# Side-chain replacements in a minibinder against DNA polymerase III PolC

The target was the PolC-type DNA polymerase III of Bacillaceae, possibly a single domain of it.

Target sequence: MDFVAIDFETANTNRSSACSIGLVVVRNGKVAEEYYQLIKPNEMYFDPICVRIHGITSEDVKDAPTFHDVWKDISHLLEGKLVIAHNASFDMSVLRHSLDEYQLDYPSFSYNCTVNVSKKTWLGLHSYSLNVVADHLQIEFKHHHALEDAQVAAQVYLQACKHNNVSKHEDLIEKLEIGQGTVYPNGYTPARANKKRSKKKSSAVKVK

Starting binder sequence: QSFYLDENSSPEAKKELVKAVQAFYDMLKDMPDSPLTEAQEREMDSLKNAFKENPTEENLEAFYEFVRAQ

Structure prediction before any mutation:
């Protein structure tokens, strides 16, 4: 099973304010590559709650590459792939707004949300935040670091596939009755918590 | 910029942190595939309002610890 896990940390509540990115490339069910980079956002306002959560300050990123520079290094890792993220609508929104800010073309890929996967795989948890799902799976990590969060999200996805006895992404989404999202030039479709047409899919038409 | 409050914090520092807490709450509440239950969203709203009404480090810490755990 091949996929790429992605996680962003943001400087503030602006969707284009990425200040770090983590990628975990999984090939044949094993971690093959890892990527971590601090990012210098265009707006150097760092929201105090964001800083308190992830520990990245404006001083930490003052000499970091911009998202435009980072994208040159990583875009090939996502093109034509299956991408996963925990709470994927957030990370995909960060990606799209970052691409828009630099007038960069969208890559073509499909994506699954590990929140949606976890809700259908391990019933009855008190939440499906990454740390609660990780605790359920006995995975210890330091939350709110983009690479560590991406590593755990990758393990969550692999263990969900094992629990559901599936080896293909399409079999997972069919068995769990969830919707896969897409990113493509000039557009996207959201990952859905269920297979049926939802207000989220209709909202993608309503929300420009 | 202050990320914490203490007995020397100015009214302006408190106002800025109240705005930051509100903005962060609004961002999380508006996420369509949120990992939070309705009960957890109500708890987050309650912690936000407690800090807004009484901006102490104790109330800020309570909000921060809740959202950090998510």
């Amino acid at each position: 099973m091949d996929f790429v896990a992605i996680d962003f940390e943001t400087a503030n509540t602006n969707r284009s304010s990425a200040c770090s990115i983590g990628l975990v490339v999984v090939r044949n069910g094993k971690v093959a590559e890892e990527y971590y980079q601090l990012i210098k956002p265009n707006e150097m306002y760092f929201d105090p709650i964001c800083v308190r959560i992830h520990g990245i300050t404006s001083e930490d990123v003052k000499d970091a590459p911009t998202f435009h520079d980072v994208w040159k290094d990583i875009s090939h890792l996502l093109e034509g792939k299956l991408v996963i993220a925990h709470n994927a609508s957030f990370d995909m929104s960060v990606l799209r707004h970052s691409l828009d800010e630099y007038q960069l073309d969208y890559p073509s890929f499909s994506y699954n949300c590990t929140v949606n996967v976890s809700k259908k795989t391990w019933l009855g948890l008190h939440s499906y935040s990454l740390n609660v799902v990780a605790d359920h799976l006995q995975i210890e990590f330091k939350h709110h670091h983009a690479l560590e969060d991406a590593q755990v999200a990758a393990q969550v996805y692999l263990q969900a596939c094992k629990h559901n006895n599936v080896s293909k992404h399409e079999d997972l989404i069919e068995k769990l009755e969830i919707g896969q999202g897409t990113v493509y030039p000039n557009g996207y479709t959201p990952a859905r918590a269920n297979k049926k047409r939802s207000k989220k899919k209709s909202s993608a038409v309503k929300v420009k | 910029q202050s990320f914490y409050l203490d007995e020397n914090s100015s009214p302006e520092a408190k106002k800025e942190l109240v705005k930051a807490v509100q903005a962060f709450y609004d961002m999380l509440k508006d996420m369509p595939d949120s990992p939070l239950t309705e009960a957890q969203e109500r708890e987050m709203d309650s912690l936000k309002n407690a800090f807004k009404e009484n901006p102490t480090e104790e109330n800020l810490e309570a909000f921060y610890e809740f959202v950090r755990a998510q």

Binding was never measured; every structure and outcome described here was predicted by computation.

1. The first variant introduced F3W and T37Y into the starting design, the initial incumbent. Binder Phe3 lay against target Pro48 and Val51 and made a backbone hydrogen bond to Arg52, while binder Thr37 grazed target His126. The pair was predicted to be strongly deleterious and was discarded. No reliable binding geometry emerged, so the contacts offered no explanation, although tryptophan may have been too bulky for the site.

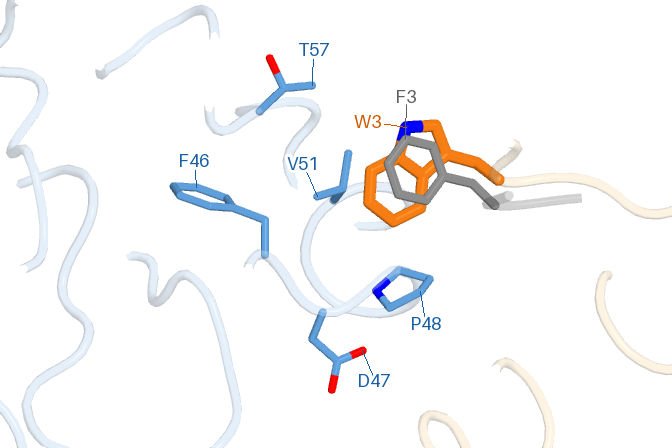
F3W near target Pro48, Val51 and Thr57, with the old side chain in gray, the new one in orange and target residues in blue. In every panel, a dashed line is a polar contact in that particular model; the text goes by what most predictions agree on, which may be fewer bonds.

2. Q1Y and S2V altered the binder's N-terminal loop, where Gln1 rested on target Pro48 and Ser2 only brushed it. This variant was far inferior by the score, and the incumbent stood. The binder could not be placed with confidence, which left it unclear whether one hydrophobic replacement or both had done the harm.

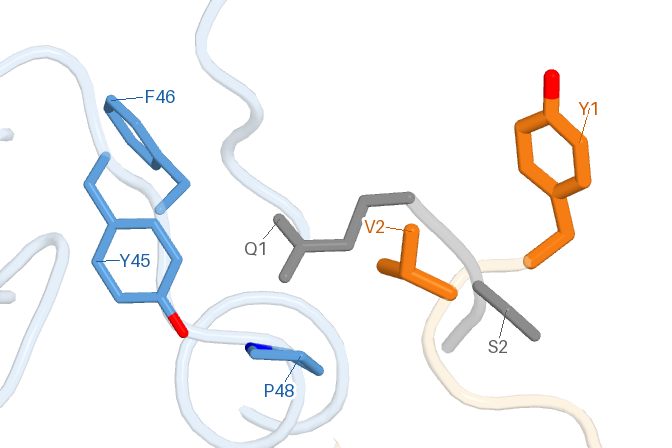
Q1Y and S2V, overlaid on the earlier design's pose, near target Tyr45, Phe46 and Pro48.

3. P35T replaced a binder loop proline that lay against target Tyr128 and Ser129 and shared a main-chain hydrogen bond with Tyr128. The variant was predicted to bind worse and was dropped. Thr35 kept no persistent contact, although binder Gln1 gained a hydrogen bond to the backbone of target Phe46. Proline restricts backbone rotation, and it had probably held this loop against the target.

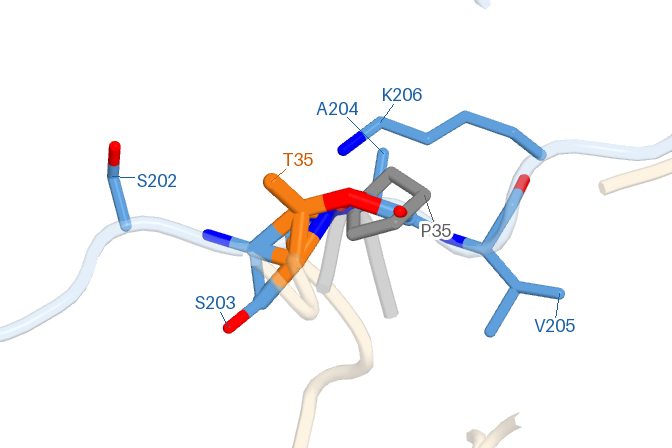
P35T, with the old binder overlaid on the new pose, near target residues Ser202 to Lys206.

4. V21A and F24L shrank two side chains on the binder's first helix. Val21 had touched target Ile49, and Phe24 had covered target Ile49, Cys50 and Ile53. The combination was predicted to be deleterious and was not retained. Ala21 scarcely reached Ile49, and Leu24 met target Thr13 and Ile49. Thinner cover of this hydrophobic patch may have outweighed new contacts elsewhere, such as binder Met27 with target Phe90, but neither replacement could be singled out.

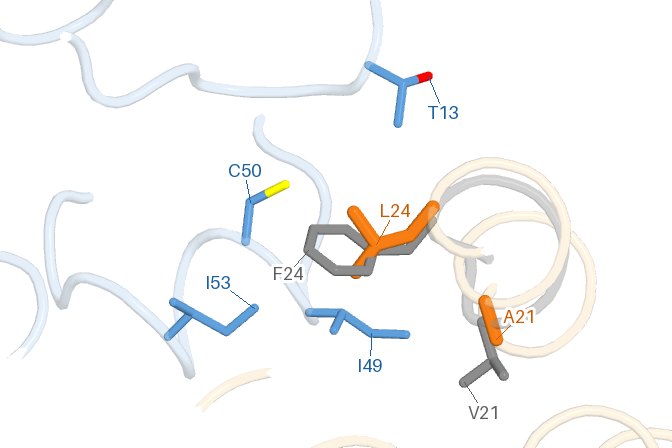
V21A and F24L beside target Thr13, Ile49, Cys50 and Ile53.

5. A20S and Q70F changed the binder's first helix and C-terminus. Ala20 had sat against target Pro48, while Gln70 had skimmed target Ser127, Ser129, Leu130, Asn131 and His143. Predicted to bind better, the variant became the incumbent. Ser20 kept the Pro48 contact and added a hydrogen bond to target Asp47. Phe70 only grazed target Asn87, and binder Leu60 lost its packing against target Arg52. A small hydroxyl group pairing with a carboxylate was a plausible source of the gain, though A20S was not tested alone.

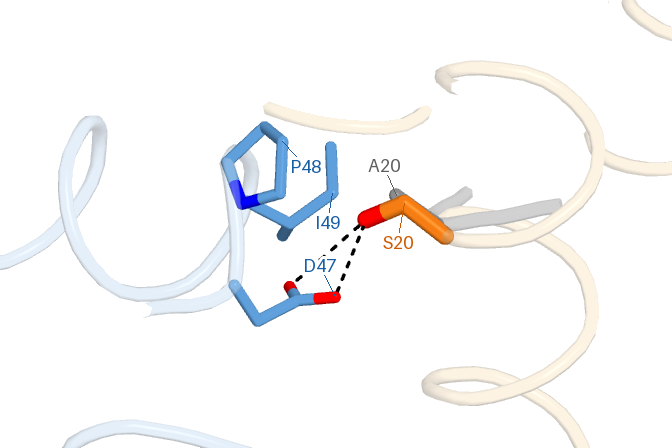
A20S beside target Asp47, Pro48 and Ile49.

6. D33Y and Y64Q replaced binder Asp33, a loop residue touching target Ser89, and binder Tyr64, which leaned from the third helix onto target Arg52 and Ile53. The variant was predicted to bind far worse and was set aside. It yielded no trustworthy complex. A bulky ring in the loop, a polar amide facing Ile53, or both could have been responsible.

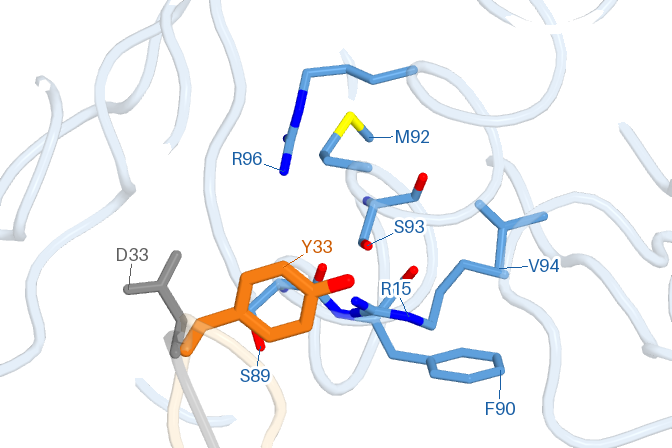
D33Y, overlaid on the earlier design's pose, near target Arg15, Ser89, Phe90 and Ser93.

7. F3I exchanged the binder's ring on target Pro48 and Val51 for a branched aliphatic group, and E61M replaced a glutamate in marginal contact with target Arg52. By the score the result was far inferior, leaving the incumbent unchanged. Its position on the target was too uncertain to interpret. Isoleucine may have lacked the reach and flat face of a ring, and losing a negative charge near Arg52 may also have mattered.

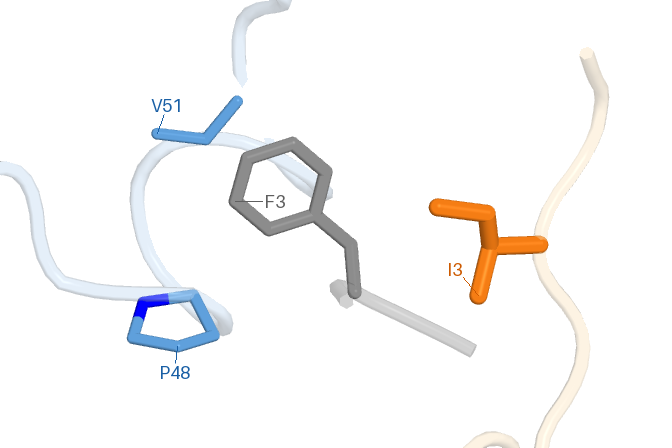
F3I, overlaid on the earlier design's pose, beside target Pro48 and Val51.

8. S20Y and L60W put large aromatic residues on the binder's first and third helices. Ser20 had hydrogen-bonded to target Asp47 and touched Pro48, whereas Leu60 had only just reached target Ile49 and Arg52. The replacements were predicted to be severely deleterious, and neither was kept. No dependable arrangement was found. Position 20 lay close to the target, so tyrosine probably lacked room, although the tryptophan could also have caused crowding.

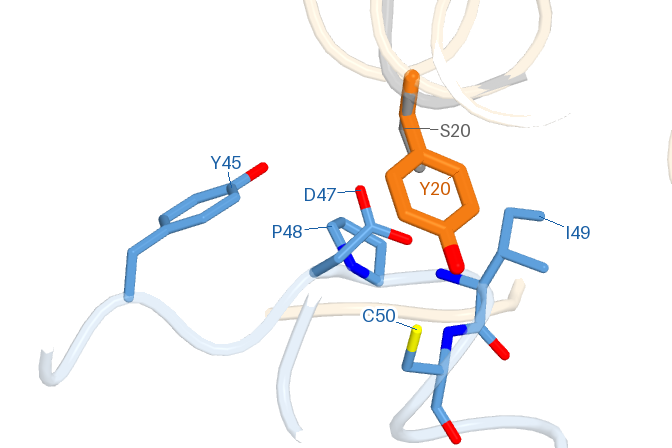
S20Y, overlaid on the earlier design's pose, near target Asp47, Pro48 and Ile49.

9. Y64W alone enlarged the binder side chain that lay across target Arg52 and Ile53. The variant was predicted to bind much worse and was rejected. Trp64 retained Arg52 but lost Ile53, the binder shifted on the target, and binder Leu60 regained its packing against Arg52. The shift suggested that the indole did not fit the space that tyrosine had occupied.

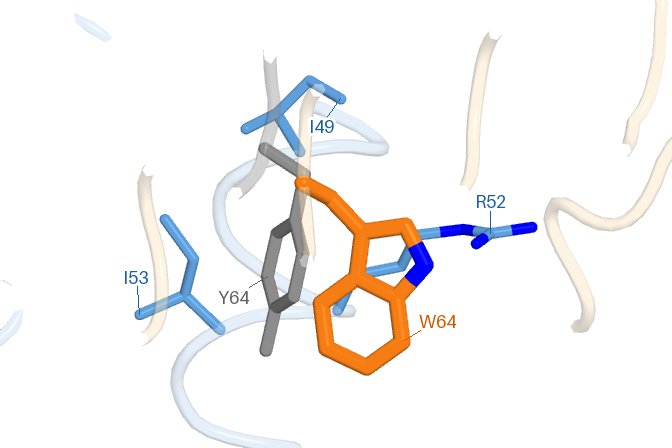
Y64W beside target Ile49, Arg52 and Ile53.

10. F3Y added a hydroxyl to the binder's ring on target Pro48 and Val51, and Y64L removed its ring from target Arg52 and Ile53. Superior by the score, this variant became the incumbent. Tyr3 preserved the contacts of phenylalanine, including the backbone hydrogen bond to Arg52, and Leu64 settled against target Ile49 and Arg52. Binder Arg68 gained a hydrogen bond to the Arg52 backbone, despite bringing like charges together. The compact leucine may have let the third helix seat more comfortably, but its effect was not separated from that of Tyr3.

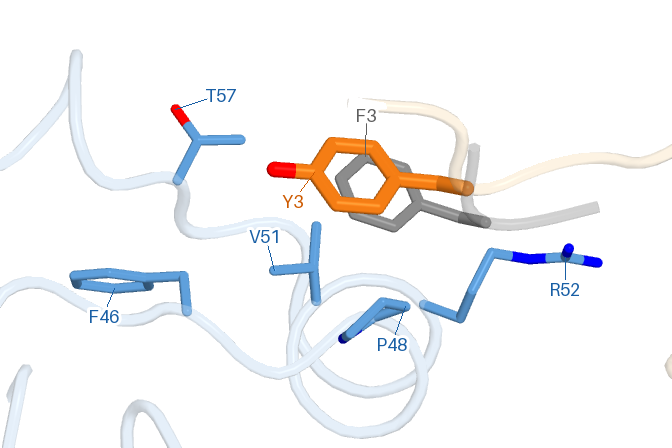
F3Y near target Pro48, Val51, Arg52 and Thr57.

11. F24V shortened the binder side chain spanning target Ile49, Cys50 and Ile53, and E57P replaced a glutamate that formed a salt bridge with target Arg52. Together they were predicted to be neutral, and the incumbent remained. Val24 touched only Ile49, and Pro57 had no lasting contact. Meanwhile binder Tyr3 reached target Thr57, and binder Asp33 engaged target Asn87 and the backbone of Ala88. Either these gains offset the losses, or the ring and the salt bridge had contributed little.

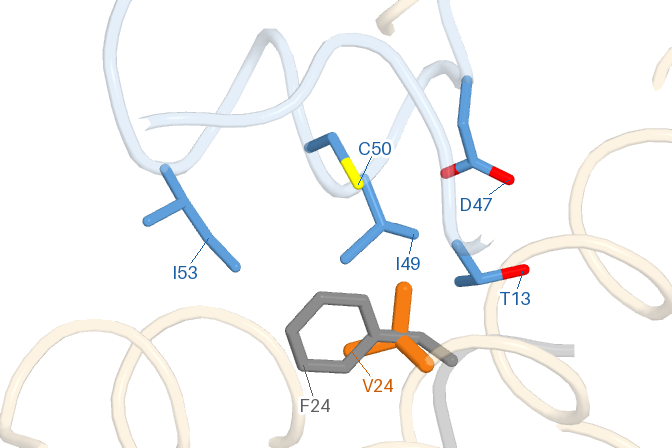
F24V near target Thr13, Ile49, Cys50 and Ile53.

12. R68K and A69P altered the end of the binder's third helix. Arg68 had hydrogen-bonded to the backbone of target Arg52, rested on His144, and bonded through its own backbone to His143 and His144. Ala69 had made a backbone hydrogen bond to target Ser129. The variant was about equal by the score and was not adopted. Lys68 kept only the backbone bond to His144, and Pro69 lay against target Asn131. Relief of the repulsion between the arginines may have balanced the lost hydrogen bonds.

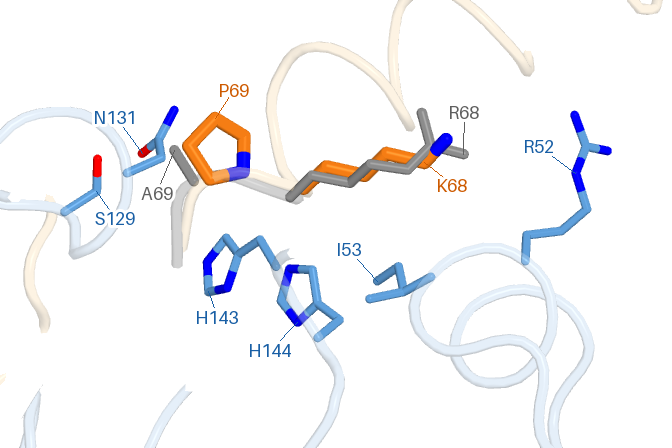
R68K and A69P among target Arg52, Ser129, Asn131, His143 and His144.

13. P32E replaced a binder loop proline that made only glancing contact with target Arg15 and Ser89. The replacement was predicted to be beneficial and entered the incumbent. Glu32 formed a hydrogen bond with target Tyr188. In addition, binder Phe24 reached target Thr13 and binder Met27 met target Arg15 and Phe90, while binder Arg68 lost its backbone bond to target His144. The gain belonged to this one replacement, probably because glutamate could reach a polar partner and a freer loop let the first helix pack more fully.

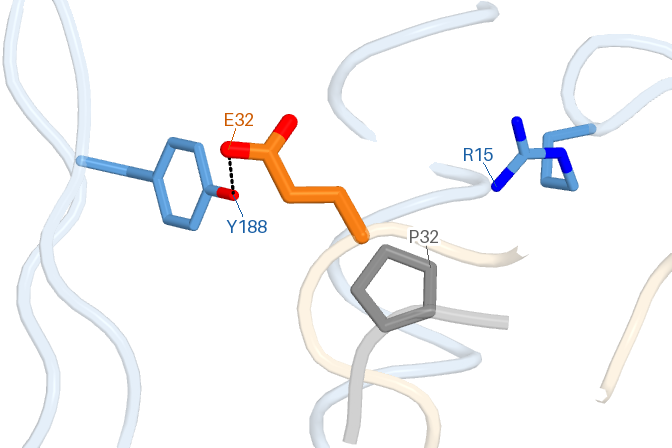
P32E with target Arg15 and Tyr188.

14. M31L and A69Q changed binder Met31, which rested on target Phe90, and binder Ala69, whose backbone bonded to target Ser129. The variant was inferior by the score and was discarded. Both new residues preserved those contacts, but binder Asp33 lost target Tyr188 and Pro190, and binder Val67 lost target Ile53. The cost thus appeared indirect, perhaps arising from small adjustments around the branched leucine or the longer glutamine.

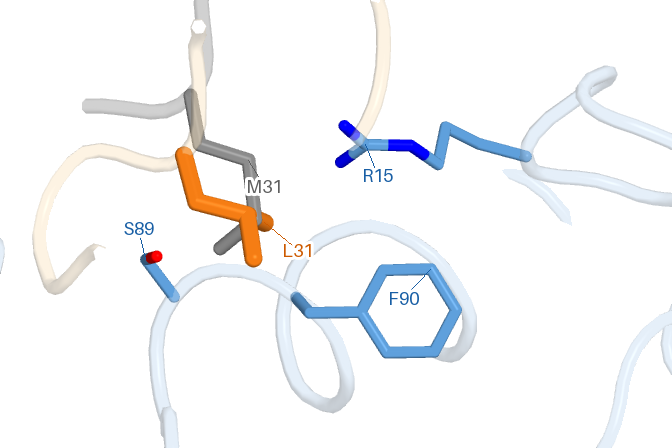
M31L, with the old binder overlaid on the new pose, near target Arg15, Ser89 and Phe90.

15. K15A removed a lysine on the binder's first helix that had no persistent contact with the target. It was predicted to be neutral and was not carried forward. Ala15 likewise stayed clear of the target, though binder Arg68 recovered its backbone hydrogen bond to target His144. A side chain outside the interface presumably had little influence on recognition.

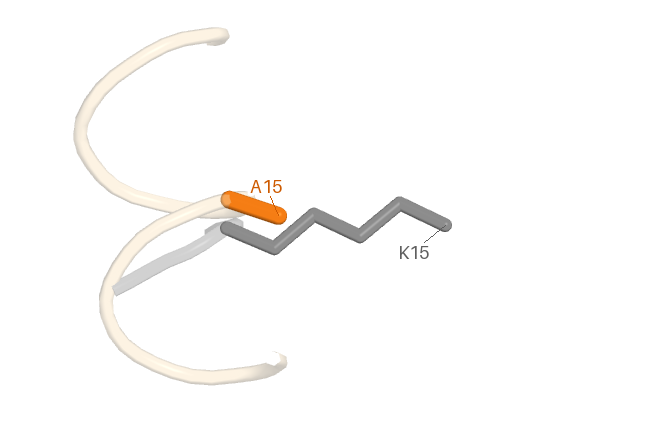
K15A, with no target residue close enough to be drawn.

16. F24T and Q40N replaced binder Phe24, by now touching target Thr13, Ile49, Cys50 and Ile53, and binder Gln40, a second-helix residue without a regular target partner. Predicted binding was essentially unchanged, so the incumbent was retained. Thr24 contacted only Ile49, Asn40 remained unengaged, and binder Arg68 again bonded through its backbone to target His144. Like valine, threonine is branched at the beta carbon, and such a side chain against Ile49 seemed sufficient at position 24.

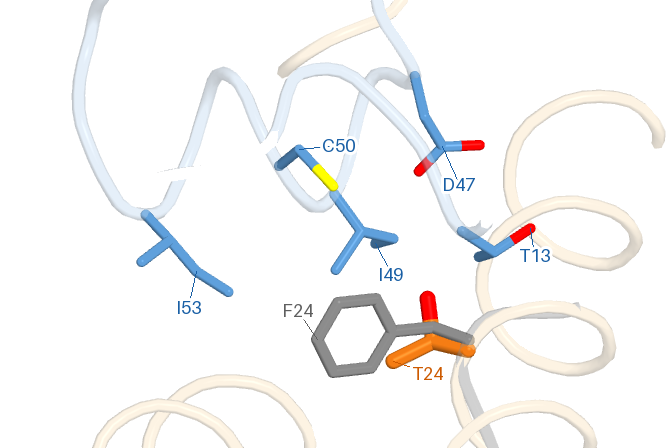
F24T near target Thr13, Ile49, Cys50 and Ile53.

17. E57D shortened the binder side chain in the salt bridge to target Arg52, and A69L enlarged the residue whose backbone bonded to target Ser129. The variant was predicted to bind far worse and was rejected. Asp57 maintained the salt bridge, whereas Leu69 left Ser129, touching target Ser127 and making a backbone bond to Asn87. Binder Leu60 gained packing against Arg52, but binder Val67 lost target Ile53 and binder Arg68 lost its bond to Arg52. Leucine may have displaced the end of the helix, although a pull from the shorter aspartate could not be excluded.

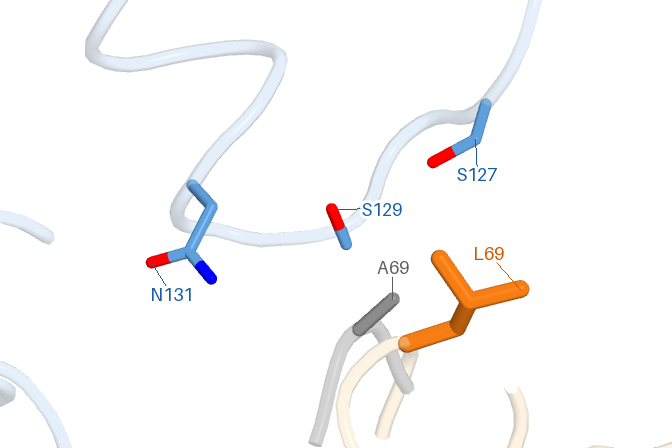
A69L beside target Ser127, Ser129 and Asn131.

The best design overall was variant 13, which carried F3Y, A20S, P32E, Y64L and Q70F. It was far superior to the starting design by the score, and its interface was predicted with confidence.

Final binder sequence: QSYYLDENSSPEAKKELVKSVQAFYDMLKDMEDSPLTEAQEREMDSLKNAFKENPTEENLEAFLEFVRAF

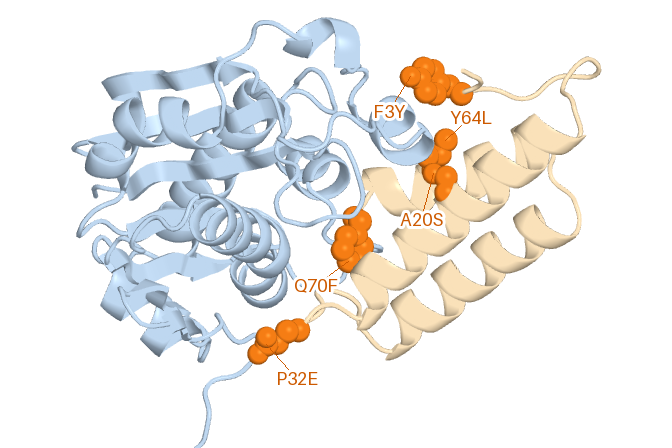
The whole final complex, with the target in pale blue, the binder in pale orange and the side chains that differ from the start as orange spheres.

The predictions favored a binder that enclosed the target helix from Pro48 to Ile53 with closely fitted side chains. Binder Tyr3 and Leu17 covered Pro48, binder Val21, Phe24 and Leu64 covered Ile49, and binder Val67 met Ile53. Position 3 was best served by tyrosine or phenylalanine, position 20 by a small residue able to hydrogen-bond to target Asp47, and position 64 by a medium-sized hydrophobic one. Position 24 tolerated valine or threonine. Binder Glu57 and Glu61 paired with target Arg52, although the Glu57 bridge appeared dispensable.

Beyond that helix, the predictions favored hydrophobic binder residues Met27, Leu28 and Met31 against target Phe90, and acidic ones at positions 32 and 33 directed toward target Tyr188. They preferred proline to threonine at binder position 35, and a compact residue at 69, near target Ser129.

The main thing to avoid was added bulk at close contacts, shown most directly by tryptophan at binder position 64. Tryptophan at 3, tyrosine at 20 or 33 and leucine at 69 pointed the same way, though each was tested only alongside another replacement. On this surface, the predictions favored matched size and well-placed hydrogen bonds over larger hydrophobic groups.